# Editing a nanobody against an ACB domain-containing protein

The nanobody covered a largely helical surface of an ACB domain-containing protein from lamiids, where aromatic and aliphatic side chains lay among charged groups and adjoining loops. Nothing was measured experimentally: the structures were computed, and each outcome was judged by how a structure prediction model scored the interface.

Target sequence: MGLKEKFEEHHLKDKLLPGTIDHKDMLILYGLYKQAKIGNVNTDPSTFSNGIDIAMWDAWKAVEGKPTDEAMTEYIAKVKALVHETSTSSLTICHCCSIC

Starting nanobody: EVQLQASGGGLVQPGGSLRLSCAASGIISDFDATSWYRQAPGKQREVVATIFIFGVTLYQDSVEGRFTISRDMAKNTVYLQMNSLKPEDTAVYFCNARRFDGGYLNYWGQGTQVTVSS

Predicted starting complex, target first:
Amino acid sequence: MGLKEKFEEHHLKDKLLPGTIDHKDMLILYGLYKQAKIGNVNTDPSTFSNGIDIAMWDAWKAVEGKPTDEAMTEYIAKVKALVHETSTSSLTICHCCSIC
Amino acid sequence: EVQLQASGGGLVQPGGSLRLSCAASGIISDFDATSWYRQAPGKQREVVATIFIFGVTLYQDSVEGRFTISRDMAKNTVYLQMNSLKPEDTAVYFCNARRFDGGYLNYWGQGTQVTVSS
Repeated sequence: MGLKEKFEEHHLKDKLLPGTIDHKDMLILYGLYKQAKIGNVNTDPSTFSNGIDIAMWDAWKAVEGKPTDEAMTEYIAKVKALVHETSTSSLTICHCCSIC
Repeated sequence: EVQLQASGGGLVQPGGSLRLSCAASGIISDFDATSWYRQAPGKQREVVATIFIFGVTLYQDSVEGRFTISRDMAKNTVYLQMNSLKPEDTAVYFCNARRFDGGYLNYWGQGTQVTVSS
């Protein structure tokens, strides 16, 4: 499976992320995704009407210039790290109960 | 051209529930964000709930815990489940989708009236 296919697969698999991750981590994923999918930020934030859209633009701007393959690789790694963190947190809770 | 069609409004008693639907003619996974807005008579249109490209959601404080935004990717539809409705929720509700690619592409559906009244 090539890098593009892995990238698209991880986009579809990140359903475990909603509602359980920090919004800062979601914005990091968003910036990497846009850089990987489109390339450099190509919009003007002065026309945006709300702070959420501006934050999304800032996240994309923060990765401007990053090569497409690097953005895909980092996106995949970030998704994997966040999925692992969620699973590890659940396991930590179980260990605590067994010791108490 | 992307077209959005909102439906599901109606008259409901306080404490009741409604589910609004927003059907899109384009694939909703291509949008960076999809939002429900509402506008009460004499007031500015305000954002109520947003679902982002990865399924992360944000809510206006006054509706958090009562309203749920969701999507069905197979049907290209975004929903707003509204529970524990209050008279203050009375408004015309609009769906909105945004895409950031070469510009700020901002699409609006026609509104659907929600009335919460005894």

Numbering ran sequentially along each chain, without an antibody scheme. Every edit was to the binder, and each candidate was made from and compared with the working design, the best so far.

## Candidate 1: p.Phe54Tyr and p.Gly55Pro

With p.Phe54Tyr and p.Gly55Pro in CDR2, the modelled interface deteriorated sharply, and no reliable pose emerged. Binder Phe54 had nestled among target His11, Leu29, Tyr30, Tyr33 and Tyr75, while binder Gly55 had no lasting contact. An added hydroxyl may have crowded the site, or proline may have distorted the loop.

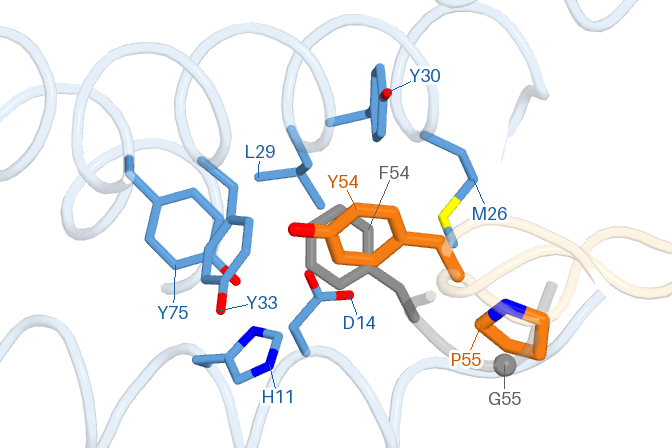
The p.Phe54Tyr and p.Gly55Pro edits near target His11, Leu29, Tyr30, Tyr33 and Tyr75, with old side chains gray, new ones orange and target residues blue. The close-ups each come from a single predicted structure, whose polar contacts are dashed; a bond that most other predictions lack is treated as absent in the text.

## Candidate 2: p.Val56Leu

The CDR2 edit p.Val56Leu left the score essentially unchanged and was not kept. The longer side chain traded target Met26 for His23, the pose shifted, and binder Phe54 lost target Tyr75.

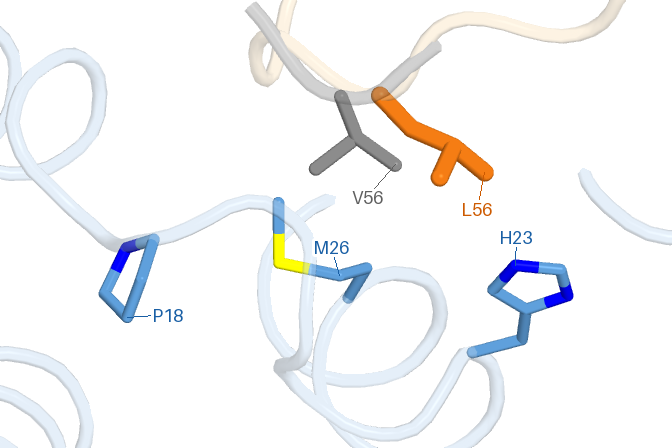
The p.Val56Leu edit beside target His23 and Met26.

## Candidate 3: p.Phe54Arg

The p.Phe54Arg edit gave a much poorer predicted binder, with no dependable placement. The largely aromatic, nonpolar surroundings of the original ring probably could not accommodate a charged guanidinium group.

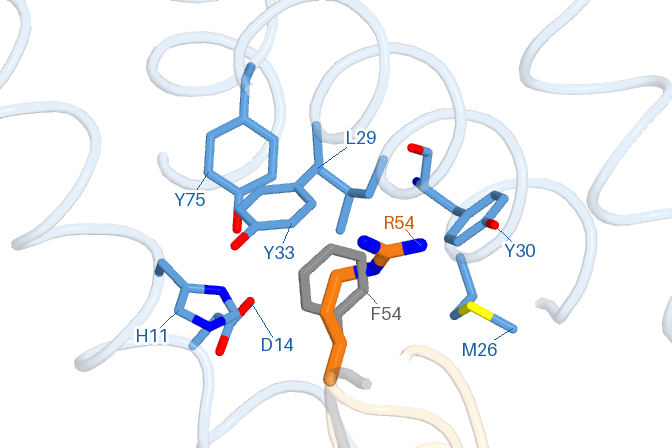
The p.Phe54Arg variant laid onto the earlier pose, near target Leu29, Tyr30, Tyr33 and Tyr75.

## Candidate 4: p.Asp32Phe and p.Phe52Asp

Together, p.Asp32Phe in CDR1 and p.Phe52Asp in CDR2 were expected to hurt severely, and the model found no convincing complex. Binder Asp32 had hydrogen-bonded to target Tyr30 and formed a salt bridge with Lys34, neither possible for a phenyl ring. Meanwhile, a carboxylate replaced the binder ring that had rested on hydrophobic target Ile52 and Met56. Either mismatch could have been responsible.

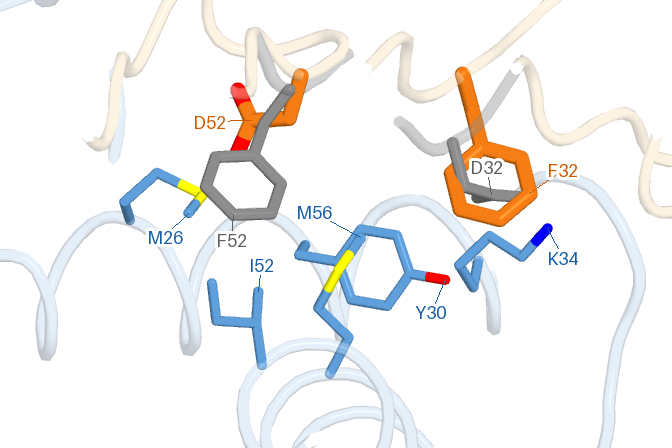
The p.Asp32Phe and p.Phe52Asp variant laid onto the earlier pose, with target Tyr30, Lys34, Ile52 and Met56.

## Candidate 5: p.Arg98Lys

With p.Arg98Lys in CDR3, the modelled interface held level, and the edit was set aside. Lysine still touched target Asp53 but lacked arginine's salt bridge to it, a loss this design apparently tolerated.

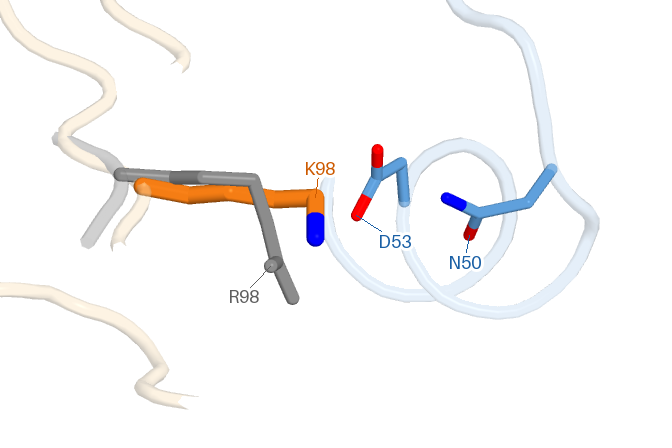
The p.Arg98Lys edit beside target Asn50 and Asp53.

## Candidate 6: p.Leu58Lys and p.Asp101His

Pairing p.Leu58Lys in CDR2 with p.Asp101His in CDR3 made no appreciable difference, so neither was retained. Lysine preserved the contact with target His23. Histidine stayed against target Ile38 but lost the hydrogen bond to Asn42, while binder Phe54 picked up target Asp14.

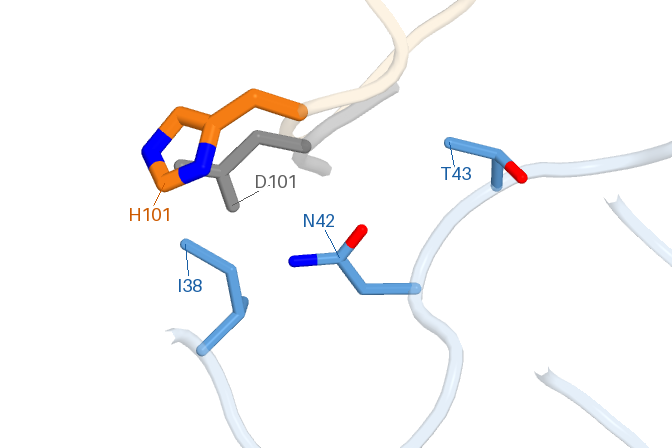
The p.Asp101His edit near target Ile38, Asn42 and Thr43.

## Candidate 7: p.Phe52Trp

The p.Phe52Trp edit produced a comparable predicted binder, and the working design stood. The larger ring kept target Ile52 and exchanged Met56 for Met26 and Leu27, while binder Val56 reached target His23. The extra bulk seemed to fit without adding any benefit.

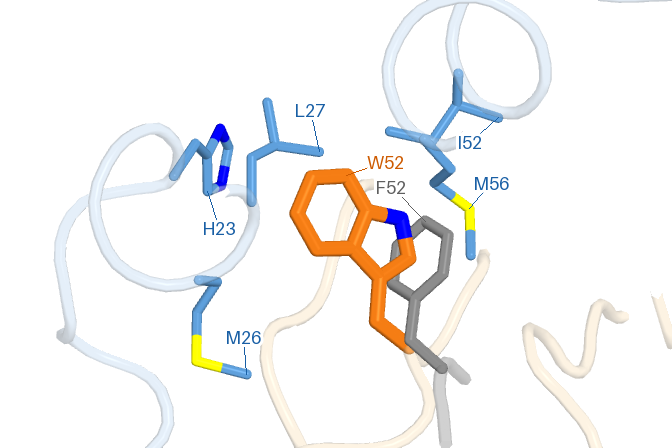
The p.Phe52Trp edit among target Met26, Leu27, Ile52 and Met56.

## Candidate 8: p.Phe31Leu and p.Gly102Asn

The modelled interface improved with p.Phe31Leu in CDR1 and p.Gly102Asn in CDR3, and this became the working design. Neither residue at binder position 31 touched the target consistently. Binder Asn102 kept glycine's backbone hydrogen bond to target Asn42 and added another through its amide.

The pose also shifted. Binder Phe100 met target Tyr30 and moved its backbone hydrogen bond from target Lys34 to Thr43. Binder Asp101 exchanged its bond to target Asn42 for a salt bridge with Lys34. The new amide may have helped, but neither edit was tested alone.

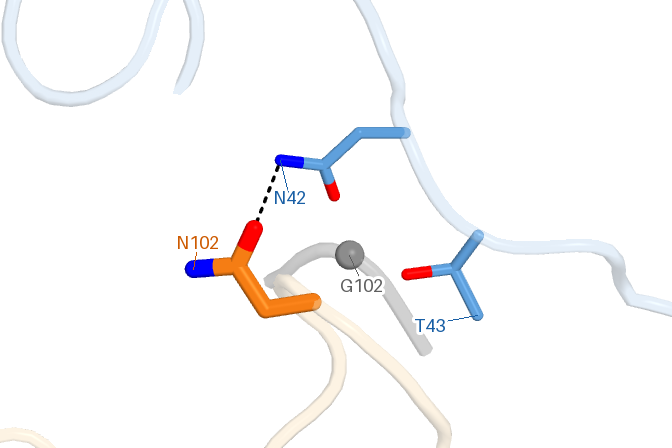
The p.Gly102Asn edit beside target Asn42 and Thr43.

## Candidate 9: p.Phe54Arg and p.Phe100Tyr

Combining p.Phe54Arg with p.Phe100Tyr in CDR3 was far inferior by the score, leaving no trustworthy pose. Binder Phe100 had lain against target Tyr30, Phe48, Asp53 and Met56. Arginine at binder position 54 had already been disruptive alone, so it could account for this result.

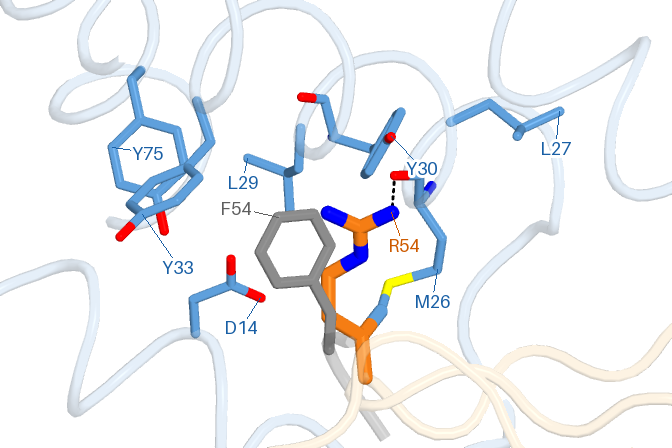
The p.Phe54Arg edit near target Leu29, Tyr30, Tyr33 and Tyr75.

## Candidate 10: p.Phe52Val

The p.Phe52Val edit yielded a much better predicted binder and was carried forward. Valine kept the contacts that phenylalanine now made with target Met26 and Met56, and gave up target Ile52, which binder Leu58 took over. Binder Phe100 left target Tyr30, Thr43 and Met56 and recovered its backbone hydrogen bond to Lys34. Binder Asp101 again bonded to target Asn42. Large rings had been tolerated here, but a compact hydrophobic residue perhaps let both loops settle better.

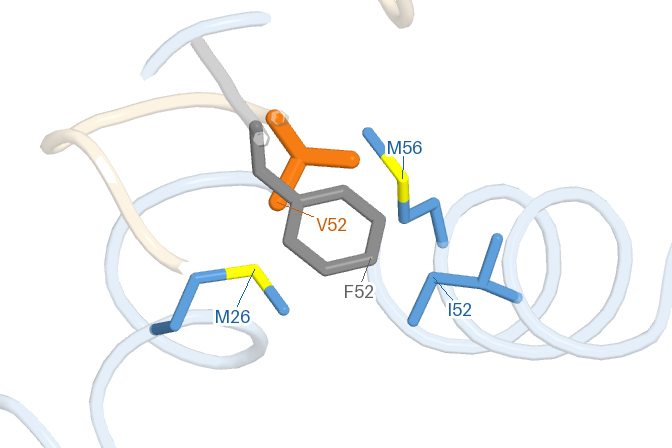
The p.Phe52Val edit among target Met26, Ile52 and Met56.

## Candidate 11: p.Leu58Asn and p.Asn106Ser

The edits p.Leu58Asn and p.Asn106Ser were expected to hurt and were dropped. Binder Asn58 retained target His23 but lost Ile52, plausibly because an amide suits that nonpolar side chain poorly. CDR3 position 106 made no persistent contact either way. Despite new contacts elsewhere, binder Phe100 lost target Lys34 and Phe48.

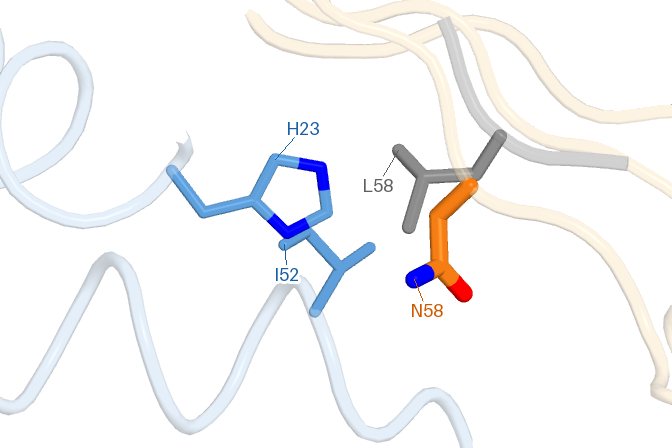
The p.Leu58Asn edit beside target His23 and Ile52.

## Candidate 12: p.Arg98Lys

When p.Arg98Lys was applied to the current working design, the modelled interface deteriorated greatly. The salt bridge to target Asp53 vanished as before, but now binder Phe100 also lost target Lys34 and Phe48, and binder Asp101 lost target Asn42. Arginine may have been bracing CDR3 in this arrangement, a role the starting design did not seem to need.

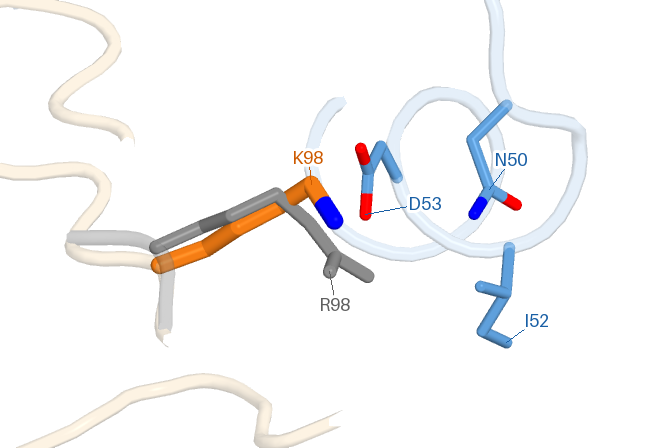
The p.Arg98Lys edit near target Asn50, Ile52 and Asp53.

## Candidate 13: p.Phe100Lys

By the score, p.Phe100Lys was greatly inferior. Lysine kept target Phe48, reached Met56 and formed a salt bridge with Asp53, while binder Asp101 gained one with target Lys34. However, hydrogen bonds disappeared from the position 100 backbone to target Lys34, from binder Asp101 to target Asn42, and from binder Tyr104 to target Asp53. New charge pairs apparently could not replace the ring and this network.

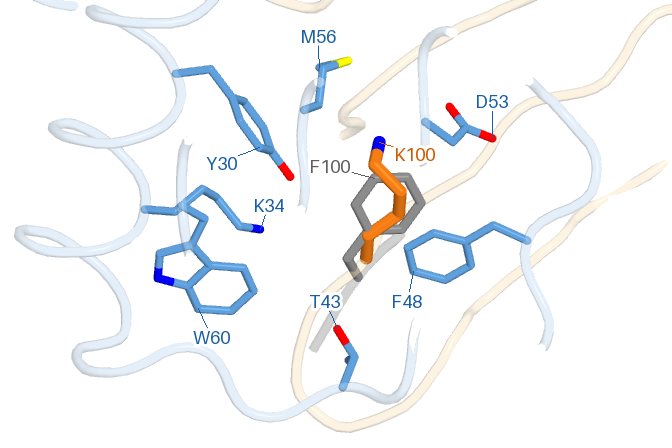
The p.Phe100Lys edit among target Lys34, Phe48, Asp53 and Met56.

## Candidate 14: p.Thr50Ile and p.Leu58Asn

A poorer predicted binder resulted from p.Thr50Ile with p.Leu58Asn, both in CDR2. Binder Ile50 rested against target Ile52, which threonine had only grazed, but binder Asn58 held neither target His23 nor Ile52. Both candidates carrying Asn58 fared worse, which suggested that leucine mattered, though the edit was never isolated.

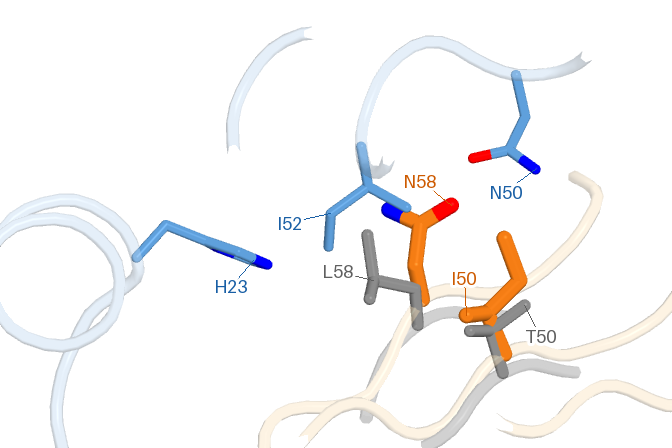
The p.Thr50Ile and p.Leu58Asn edits near target His23, Asn50 and Ile52.

## Candidate 15: p.Phe100Tyr

On its own, p.Phe100Tyr caused the modelled interface to deteriorate. Tyrosine preserved the ring's contacts, touched target Thr43 and hydrogen-bonded to Asp53. Binder Tyr104 lost its own bond to target Asp53, and binder Ile53 lost target His11. Like lysine, the hydroxyl may have competed for an acid that already had partners.

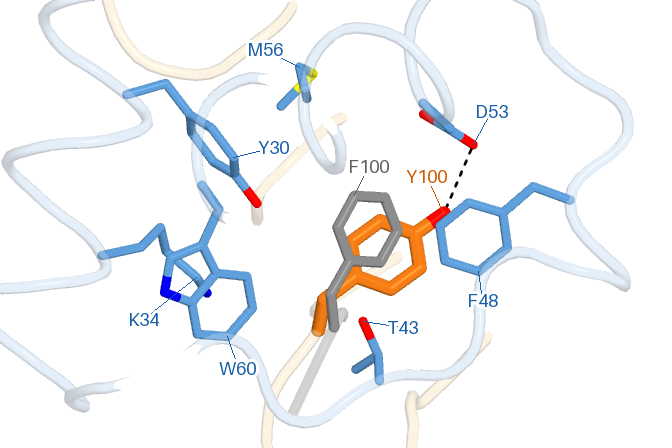
The p.Phe100Tyr edit among target Lys34, Thr43, Phe48 and Asp53.

## Candidate 16: p.Ile53Leu and p.Val56Ala

The CDR2 pair p.Ile53Leu and p.Val56Ala was inferior by the score. Leucine kept target Tyr30 and Tyr33 but lost His11 and Met26, while alanine still touched Met26. CDR3 gained target Tyr30 and Thr43 but lost Ile38 and hydrogen bonds to Lys34 and Asn42. Removing the two β-branched side chains may have loosened the fit, though their effects could not be separated.

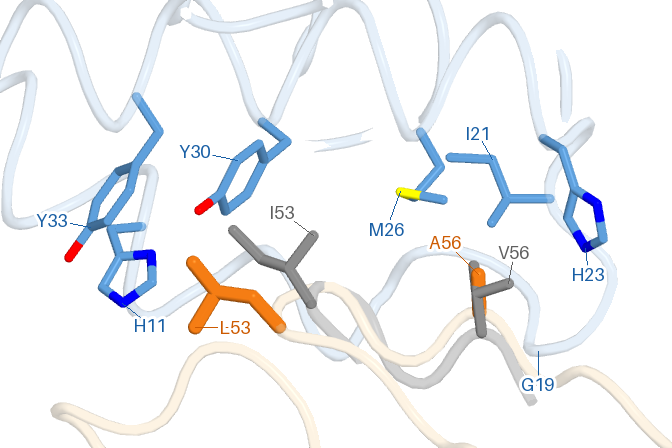
The p.Ile53Leu and p.Val56Ala edits near target His11, Met26, Tyr30 and Tyr33.

## The final design and the target's preferences

Candidate 10 was the best overall, carrying p.Phe31Leu, p.Phe52Val and p.Gly102Asn. It was a far better predicted binder than the start, with a moderately confident interface.

Final nanobody: EVQLQASGGGLVQPGGSLRLSCAASGIISDLDATSWYRQAPGKQREVVATIVIFGVTLYQDSVEGRFTISRDMAKNTVYLQMNSLKPEDTAVYFCNARRFDNGYLNYWGQGTQVTVSS

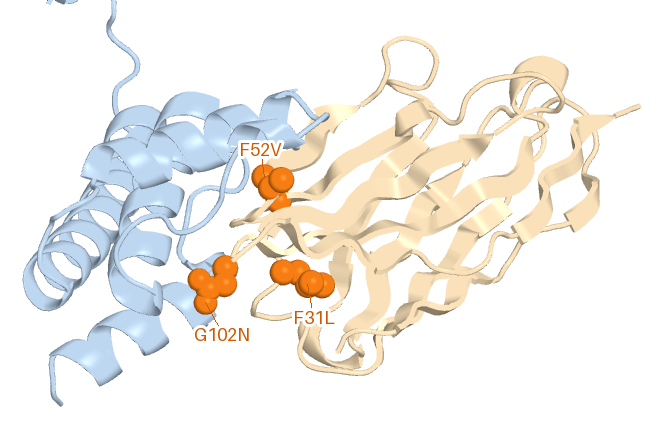
The final complex, with the target pale blue, the binder pale orange and side chains that differ from the start as orange spheres.

In CDR2, the predictions favored hydrophobic side chains. Binder Phe54 ended against target Asp14, Leu17, Leu29 and Tyr75, and compact binder Val52 against target Met26 and Met56. Binder Ile53 covered target His11, Met26, Tyr30 and Tyr33, and binder Leu58 spanned target His23 and Ile52.

In CDR3, they favored an unsubstituted ring at binder position 100 against target Phe48, with binder Arg98 and Tyr104 engaging target Asp53. Binder Asp101 and the Asn102 backbone bonded to target Asn42, while acidic binder Asp32 in CDR1 paired with target Tyr30 and Lys34.

The predictions argued against arginine at binder position 54, lysine or tyrosine at 100, lysine at 98 in the final background and, less certainly, asparagine at 58. They favored preserving the existing network over adding polar contacts that displaced it.